# Changing a minibinder against FliW

The target was the flagellar assembly protein FliW from Deefgea, or possibly one domain of it. Nothing was measured experimentally; all structures and binding effects are computational predictions.

Target sequence: MQVYPSRFGQIEVDPETIIQFPLGIPGFEDCKNYKLLHEEKPNPKVLWLQSLDDAAVLFTLVETERLGLNYALTLSDAECQTIELTAPSDAKLFLILSRPEGGAISVNTNAPLVINLNTRKGLQKIDVKADIVFRNA

Starting design: EENLEDFDEEPFPASDNAEIIAGEGLERILDLAEESDDPWEIVIRQVEEDGKPVNYIDLYKGGRLVARLVIDSDDNIYFYIRR

Predicted structure:
Amino acid sequence: MQVYPSRFGQIEVDPETIIQFPLGIPGFEDCKNYKLLHEEKPNPKVLWLQSLDDAAVLFTLVETERLGLNYALTLSDAECQTIELTAPSDAKLFLILSRPEGGAISVNTNAPLVINLNTRKGLQKIDVKADIVFRNA
Amino acid sequence: EENLEDFDEEPFPASDNAEIIAGEGLERILDLAEESDDPWEIVIRQVEEDGKPVNYIDLYKGGRLVARLVIDSDDNIYFYIRR
Repeated sequence: MQVYPSRFGQIEVDPETIIQFPLGIPGFEDCKNYKLLHEEKPNPKVLWLQSLDDAAVLFTLVETERLGLNYALTLSDAECQTIELTAPSDAKLFLILSRPEGGAISVNTNAPLVINLNTRKGLQKIDVKADIVFRNA
Repeated sequence: EENLEDFDEEPFPASDNAEIIAGEGLERILDLAEESDDPWEIVIRQVEEDGKPVNYIDLYKGGRLVARLVIDSDDNIYFYIRR
């Protein structure tokens, strides 16, 4: 366990739980090591991706399925290699709540994070034109 | 037609942690969506108010608005829930 500064104070981090973004996140390329945080409750839906390289860097995430969005993404061979993705079921897709330039905080539906749960490696895929499938009953 | 007279307002204070507060508001929206088996839809939209963007995250259940999260350009965050 190592202790890191964060937007939530000091946090203890098990090195085996660190999520790596080998190419960083666009605009934050120097931040490659992250910890996923959540509220201590059953079935938390919103997560926080806290940089371990810069305590001021934090992203609020929601899984795309929780919003009723079904993304059909194709990753290139290079993208799959970056996160060592070998099976589609190992990937989870998240959207970031972010502030566009000059705007209000909003859910960014065009730039999901793709995180490989087995390898704990992720990337952000930009300029996504996802098929938005309306959830029905 | 959305009539906010039937809603209670629960304003969040503005803070240096606006992304965290917005996340807490979104968590409440998602909790409400999953509380019942009713069909639901979440609509994310941006409007302009007084020349500034304002973002709305609206939860509909059975075609009716049951909750609304509002985030403005000054990081003020408001939550409306149907009585």

The 83-residue binder lay against the target with its first helix and several strands. On the helix, binder I20 touched target F8, W48 and L58, while binder L26 touched target V46 and V62. Binder E27, D31 and E34 formed salt bridges across a basic patch made of target K41, K45 and R66, and binder E19 and D75 paired with target R99. The strands met target L67, I105, V107, F134 and R135.

Each step was made on the best design so far, called the reference, and compared with it. All changes are to binder residues.

## Step 1: E27F

Taken on its own, E27F appeared to strongly disfavor predicted binding. Binder E27, on the first helix, had formed a salt bridge with target K41 and hydrogen bonds to the backbone of target K45 and V46. Phenylalanine can supply neither, which probably outweighed any relief of repulsion from target E39. The variant could not be placed reliably and was dropped.

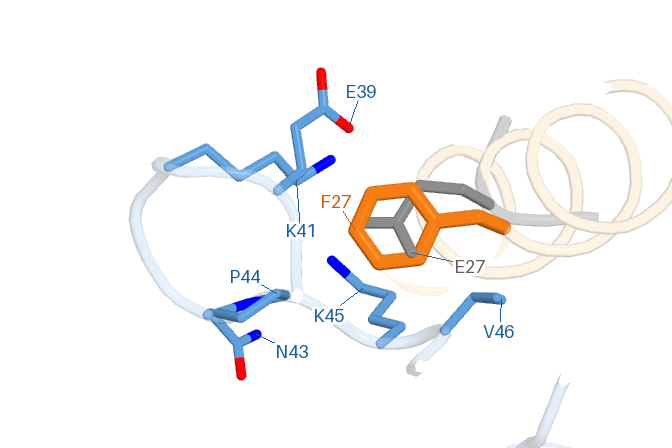
E27F laid onto the earlier pose, with the old side chain in gray, the new one in orange and target residues including K41, K45 and V46 in blue. Dashes in these pictures mark polar contacts in a single prediction; the discussion ignores those that don't recur across predictions.

## Step 2: E41F+D75M

Next came E41F+D75M, which hurt predicted binding. On the second strand, binder F41 touched target F134 just as the glutamate had. On the fifth, binder M75 traded a salt bridge with target R99 for contact with target G103 and A104. Binder E19 also lost its bridge to that arginine, so leaving the charge unpaired may have been the cost. Neither change was kept.

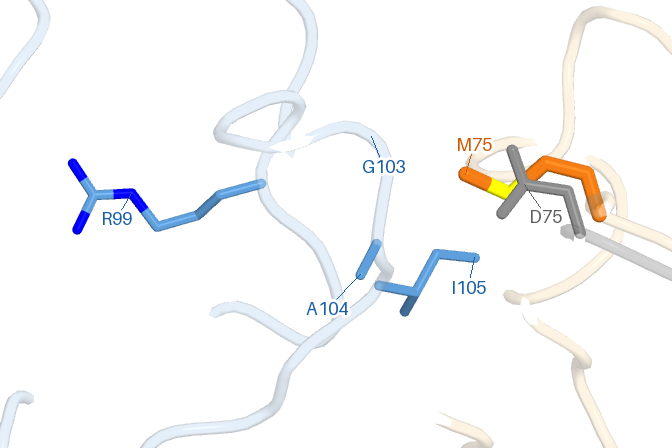
D75M beside target R99, G103, A104 and I105.

## Step 3: E19L

Upon E19L, the complex was predicted to form far more readily. This helix position gave up its salt bridge with target R99 but still touched target I105 and kept its backbone hydrogen bond to target T60. The leucine also settled against target L58, L97 and S98 and gained a backbone hydrogen bond to target W48. This largely nonpolar site seemed to suit a hydrocarbon side chain better than a charge. The variant became the reference.

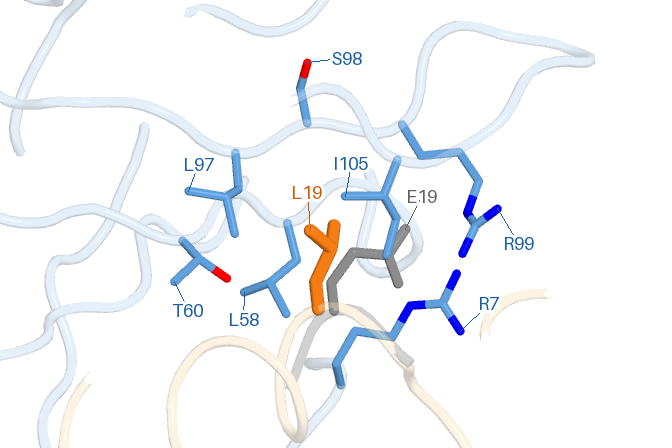
E19L among target L58, T60, L97, S98, R99 and I105.

## Step 4: N55M

It seemed that N55M left predicted affinity about where it was. On the third strand, binder N55 had hydrogen-bonded to the backbone of target I105 and touched target V107. Methionine lost the bond but lay along target I105, S106 and V107, perhaps an even exchange. The reference kept its asparagine.

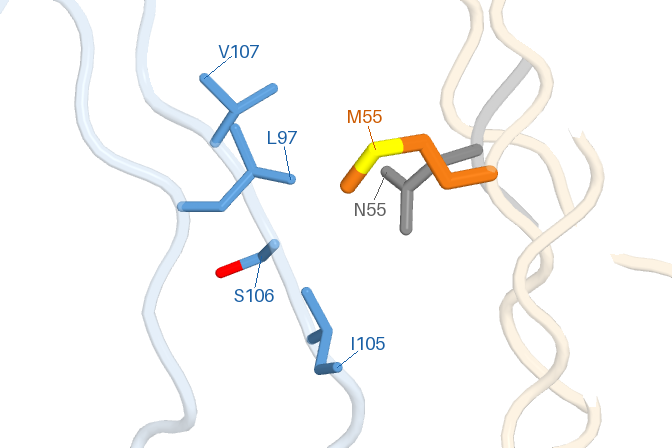
N55M near target I105, S106 and V107.

## Step 5: E24K+I44A

Taken as a pair, E24K+I44A appeared to disfavor computed binding. On the helix, binder K24 still touched target W48 and removed a like-charge pairing with target E39. On the second strand, binder A44 lost the isoleucine's contacts with target V107 and T109. Lost packing was the likelier cause, though the changes were not separated, and both were discarded.

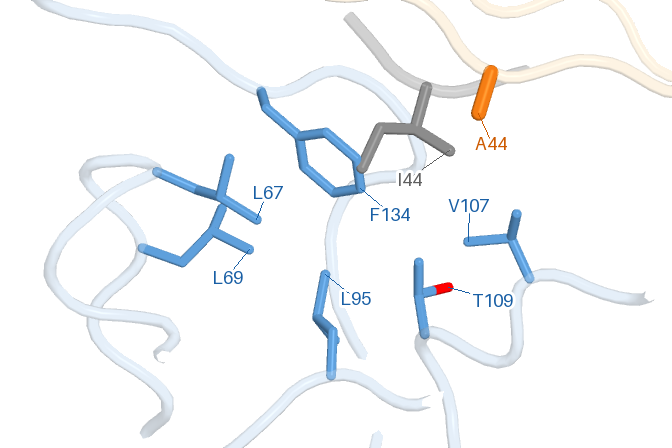
I44A with target V107, T109 and F134.

## Step 6: I20M+I42G

This step brought I20M+I42G, which greatly hurt predicted binding. Binder M20 still reached target F8 and L58 from the helix, but no longer target R7. On the second strand, binder G42 gained a backbone hydrogen bond with target F134 but had no side chain to cover target L67. Glycine may also have loosened the strand, and binder L19 lost part of its hold. The reference stood.

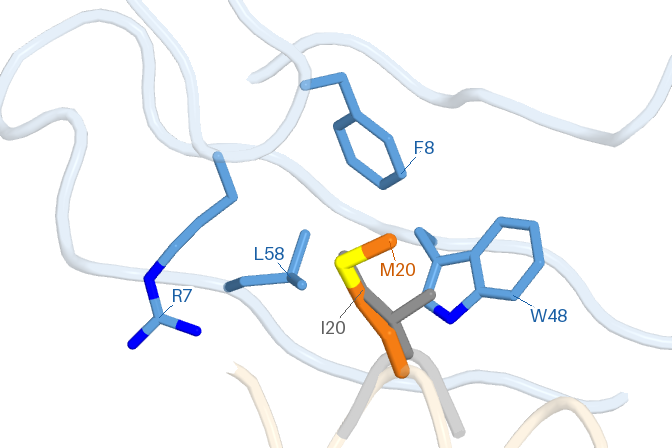
I20M beside target R7, F8, W48 and L58.

## Step 7: L30A+E34D

Upon L30A+E34D, the modelled complex formed far less readily, with no dependable pose. Binder L30 had rested against target K45 and R66, and binder E34 had formed salt bridges with the same residues. Shortening these helix side chains may have weakened the hold on the basic patch, but this step could not divide the blame. The pair was set aside.

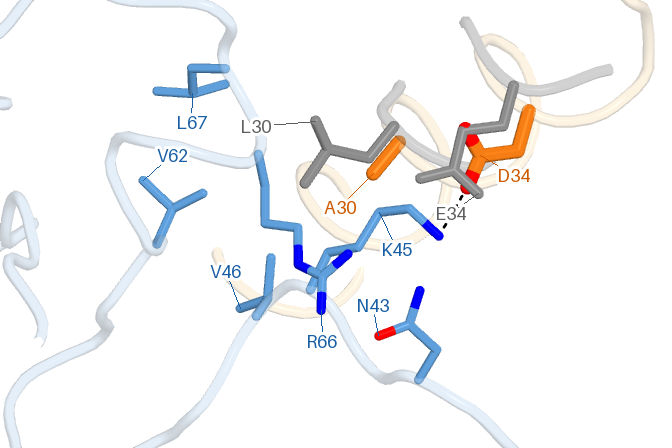
L30A+E34D near target K45, V62, R66 and L67.

## Step 8: L30P+Q46L

It seemed that L30P+Q46L left predicted affinity far lower. Binder Q46, on the second strand, had only grazed target I105, S106 and V107, whereas binder L30 had lain against target K45 and R66. Proline lacks the backbone hydrogen a helix needs, so distortion was plausible, although there was no reliable pose to check. Neither change went forward.

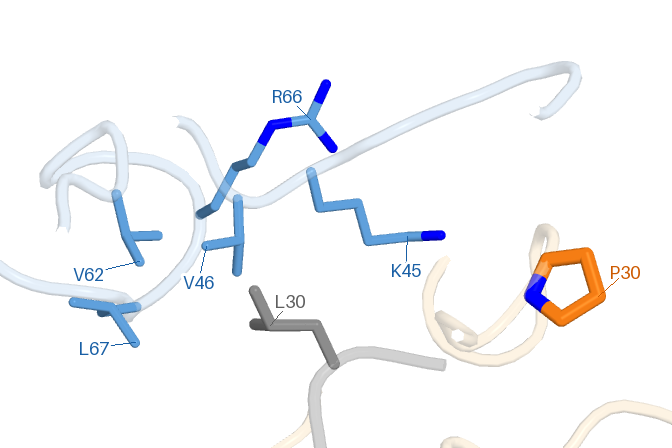
L30P laid onto the earlier pose, with target K45, V62 and R66.

## Step 9: L19Y+E27Q

Taken together, L19Y+E27Q appeared to strongly disfavor modelled binding. Binder Y19 gained a hydrogen bond to the backbone of target R99 but lost the contact with target L58 and the backbone bond to target W48. Binder Q27 kept its bonds to the backbone of target K45 and V46 but could not form the salt bridge with target K41. The bulkier ring, the missing charge or both could have been responsible. The reference was unchanged.

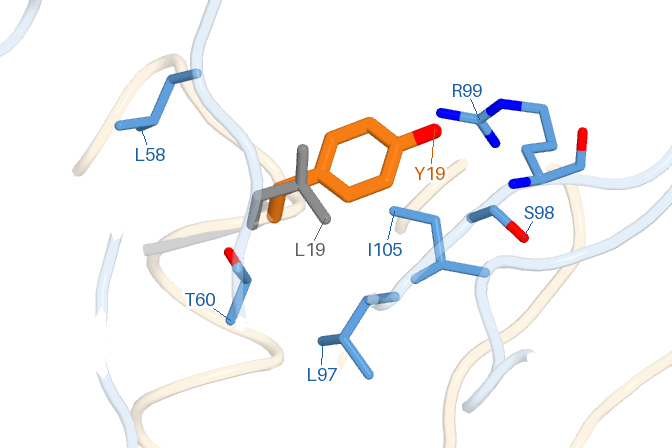
L19Y among target L58, L97, S98, R99 and I105.

## Step 10: L19Q+N55F

Then came L19Q+N55F, which greatly hurt computed binding. Binder Q19 made hydrogen bonds to target R7 and S98 but left target L97 and I105. Binder F55 lost the hydrogen bond to the backbone of target I105 and only brushed that residue. The new polar bonds apparently did not repay these losses, and the pair was dropped.

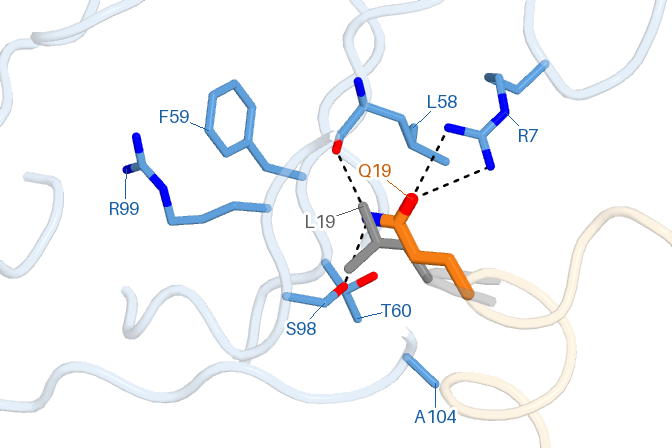
L19Q with target R7, L58, T60 and S98.

## Step 11: A18L+L26R

Upon A18L+L26R, the complex was predicted to form far less readily. On the helix, binder A18 had scarcely reached target R99 and I105, while binder L26 had touched target L97. An arginine may have been costly to bury at that nonpolar contact, though crowding by the new leucine was also possible. The variant had no trustworthy pose and was not kept.

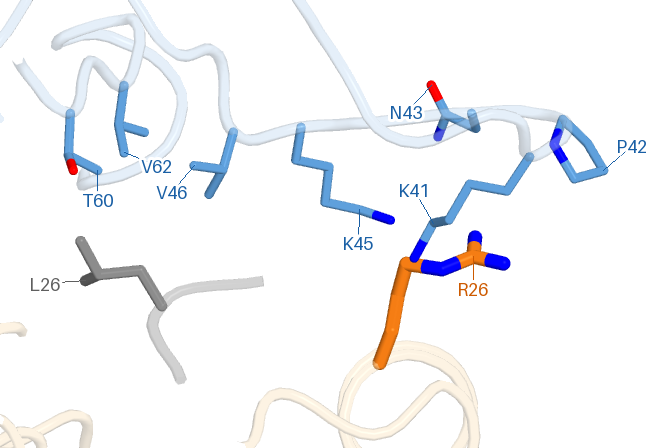
L26R laid onto the earlier pose, near target K41, K45, V46 and V62.

## Step 12: N17E

It seemed that N17E left computed affinity roughly where it was. Binder N17 sat in a loop at the interface edge, in faint contact with target R7 and L58. Glutamate only skimmed target R7 and formed no salt bridge, which may explain the indifference. The reference stayed as it was.

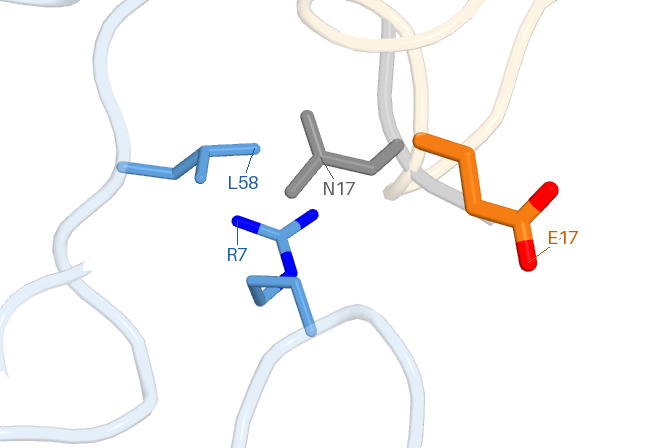
N17E beside target R7 and L58.

## Step 13: L26Y+D31Y

Taken as a pair, L26Y+D31Y appeared to strongly disfavor predicted binding. Binder D31 had formed salt bridges from the helix to target K41 and K45, which a neutral tyrosine cannot replace. Binder L26 had touched target L97, where a larger ring might not fit. No reliable pose emerged to distinguish these explanations, and both changes were discarded.

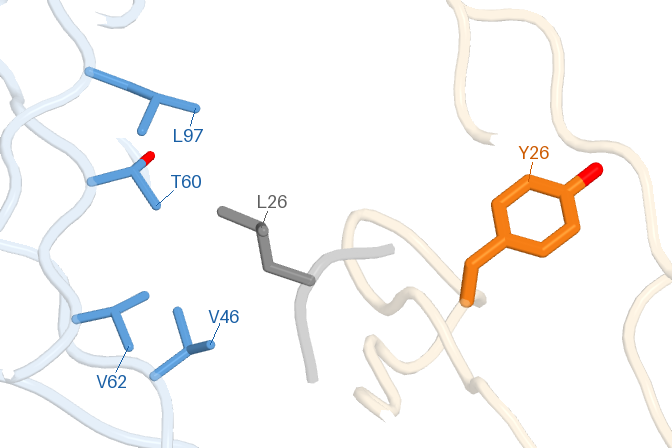
L26Y laid onto the earlier pose, with target V46, T60, V62 and L97.

## Step 14: E34K

The next change was E34K, which greatly hurt modelled binding. Binder E34 had paired with target K45 and R66, whereas the lysine made only glancing contact with target L67. Reversing the charge probably turned attraction to the basic patch into repulsion. The reference stood.

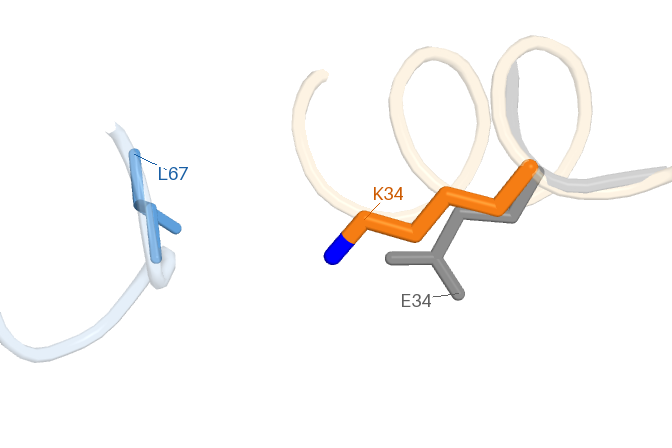
E34K near target L67, with the old binder laid onto the new pose.

## Step 15: G23Q+E41K

Upon G23Q+E41K, the modelled complex formed far less readily. Binder G23 had hardly touched the target, while glutamine met target V46 and hydrogen-bonded to target W48. Binder K41 kept the contacts with target I132 and F134. However, binder L19, one helical turn from the glutamine, lost its interactions with target W48, L58 and S98, suggesting that the added side chain displaced the helix. The pair was set aside.

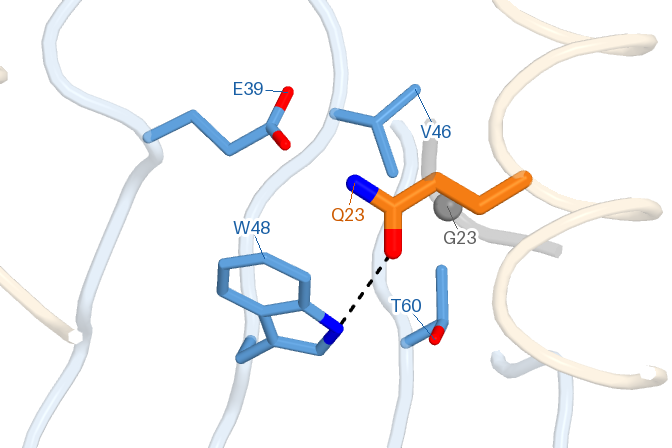
G23Q among target E39, V46, W48 and T60.

## Step 16: G23E+I42V

It seemed that G23E+I42V left predicted affinity far lower. Binder G23 had faced target V46, W48 and T60, where glutamate would add both bulk and charge. Binder I42 had covered target L67, which the shorter valine might reach less well. Without a dependable pose these remained inferences, and neither change was kept.

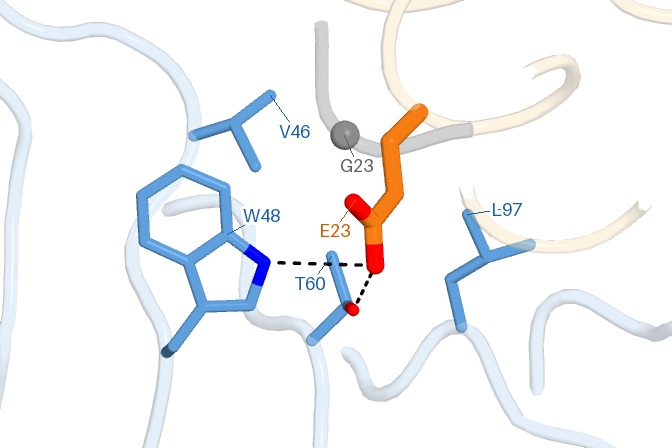
G23E with target V46, W48, T60 and L97.

## Step 17: G23F+L26Q

Taken together, G23F+L26Q appeared to strongly disfavor computed binding. A large ring replaced binder G23 opposite target V46 and W48, and a polar amide replaced binder L26 beside target L97. The variant could not be placed with confidence and was dropped. Every replacement of this glycine so far had fared badly, suggesting a tight space, although each had come with another change.

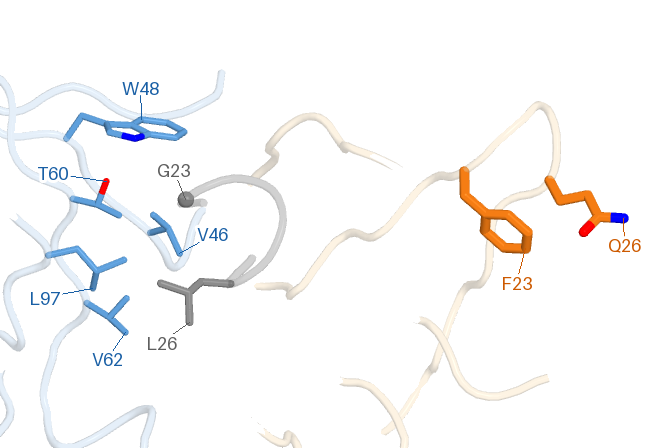
G23F+L26Q laid onto the earlier pose, near target V46, W48, V62 and L97.

## Step 18: E24Y+W40S

This step brought E24Y+W40S, which helped predicted binding. Binder Y24 lay against target E39 and W48, replacing an acid that had sat close to a like charge. On the second strand, binder S40 made no lasting contact, giving up the tryptophan's hold on target L67 and R135. The tyrosine offered the more obvious explanation, but neither change was tested alone. The variant became the reference.

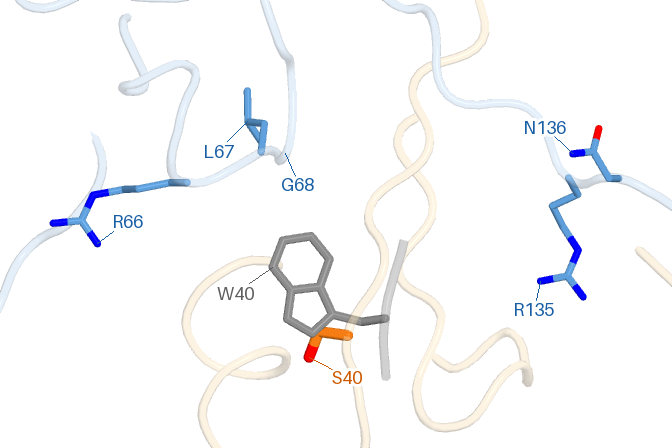
W40S beside target L67, G68, R135 and N136.

## Step 19: P11A+E34D

Upon P11A+E34D, the complex was predicted to form more readily. Binder position 11, in a loop, had no persistent target contact before or after. Binder D34 kept the salt bridge with target K45 and added one with target R135, which also gained a hydrogen bond from binder S40. These bonds may explain the gain, though an indirect effect of P11A was not excluded. The result also pointed toward L30A as the trouble in step 7, albeit on a different reference. Both changes were kept.

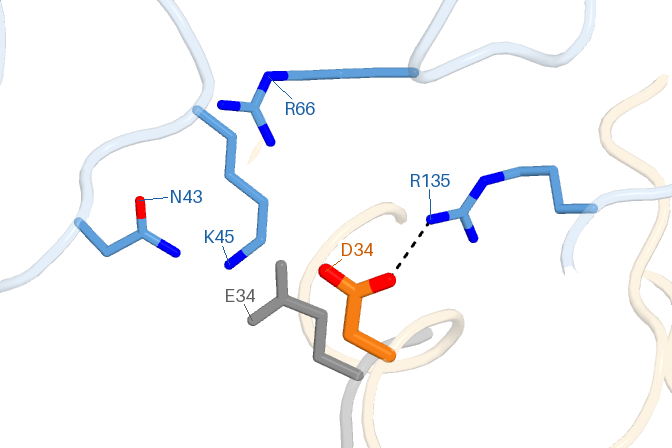
E34D with target N43, K45, R66 and R135.

## The resulting design

The best design came from step 19 and carried P11A+E19L+E24Y+E34D+W40S. Its predicted binding was far better than that of the starting design, and its interface was modelled with confidence.

Final sequence: EENLEDFDEEAFPASDNALIIAGYGLERILDLADESDDPSEIVIRQVEEDGKPVNYIDLYKGGRLVARLVIDSDDNIYFYIRR

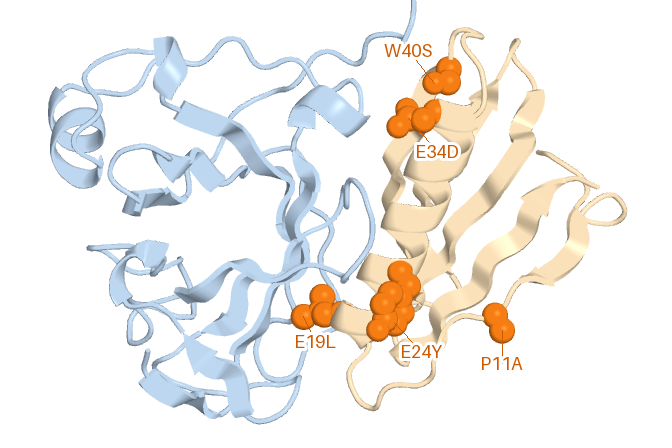
The whole final complex, with the target in pale blue, the binder in pale orange and the side chains that differ from the start as orange spheres.

## What the target wants from a binder

The predictions favored a helix that is nonpolar at one end of its binding face and acidic at the other. The clearest single gain was leucine at binder position 19, against target L58, L97 and I105. At the acidic end, they favored binder E27, D31 and D34, facing target K41, K45 and R135. Phenylalanine at binder position 27 and lysine at 34 were each enough to cause a large predicted loss.

Other preferences, like that for binder D31, rested on paired changes and were less certain. The predictions favored aliphatic side chains at binder positions 20, 26 and 30, glycine at 23, and tyrosine at 24 beside target E39 and W48. On the strands, they favored binder I42 against target L67, binder I44 against target V107 and T109, and binder D75 paired with target R99. Binder positions 17 and 55 tolerated glutamate and methionine, respectively.

Overall, the predictions argued against removing the acids that face the basic patch, adding bulk at binder position 23, putting proline in the helix, and making the nonpolar anchors smaller or more polar.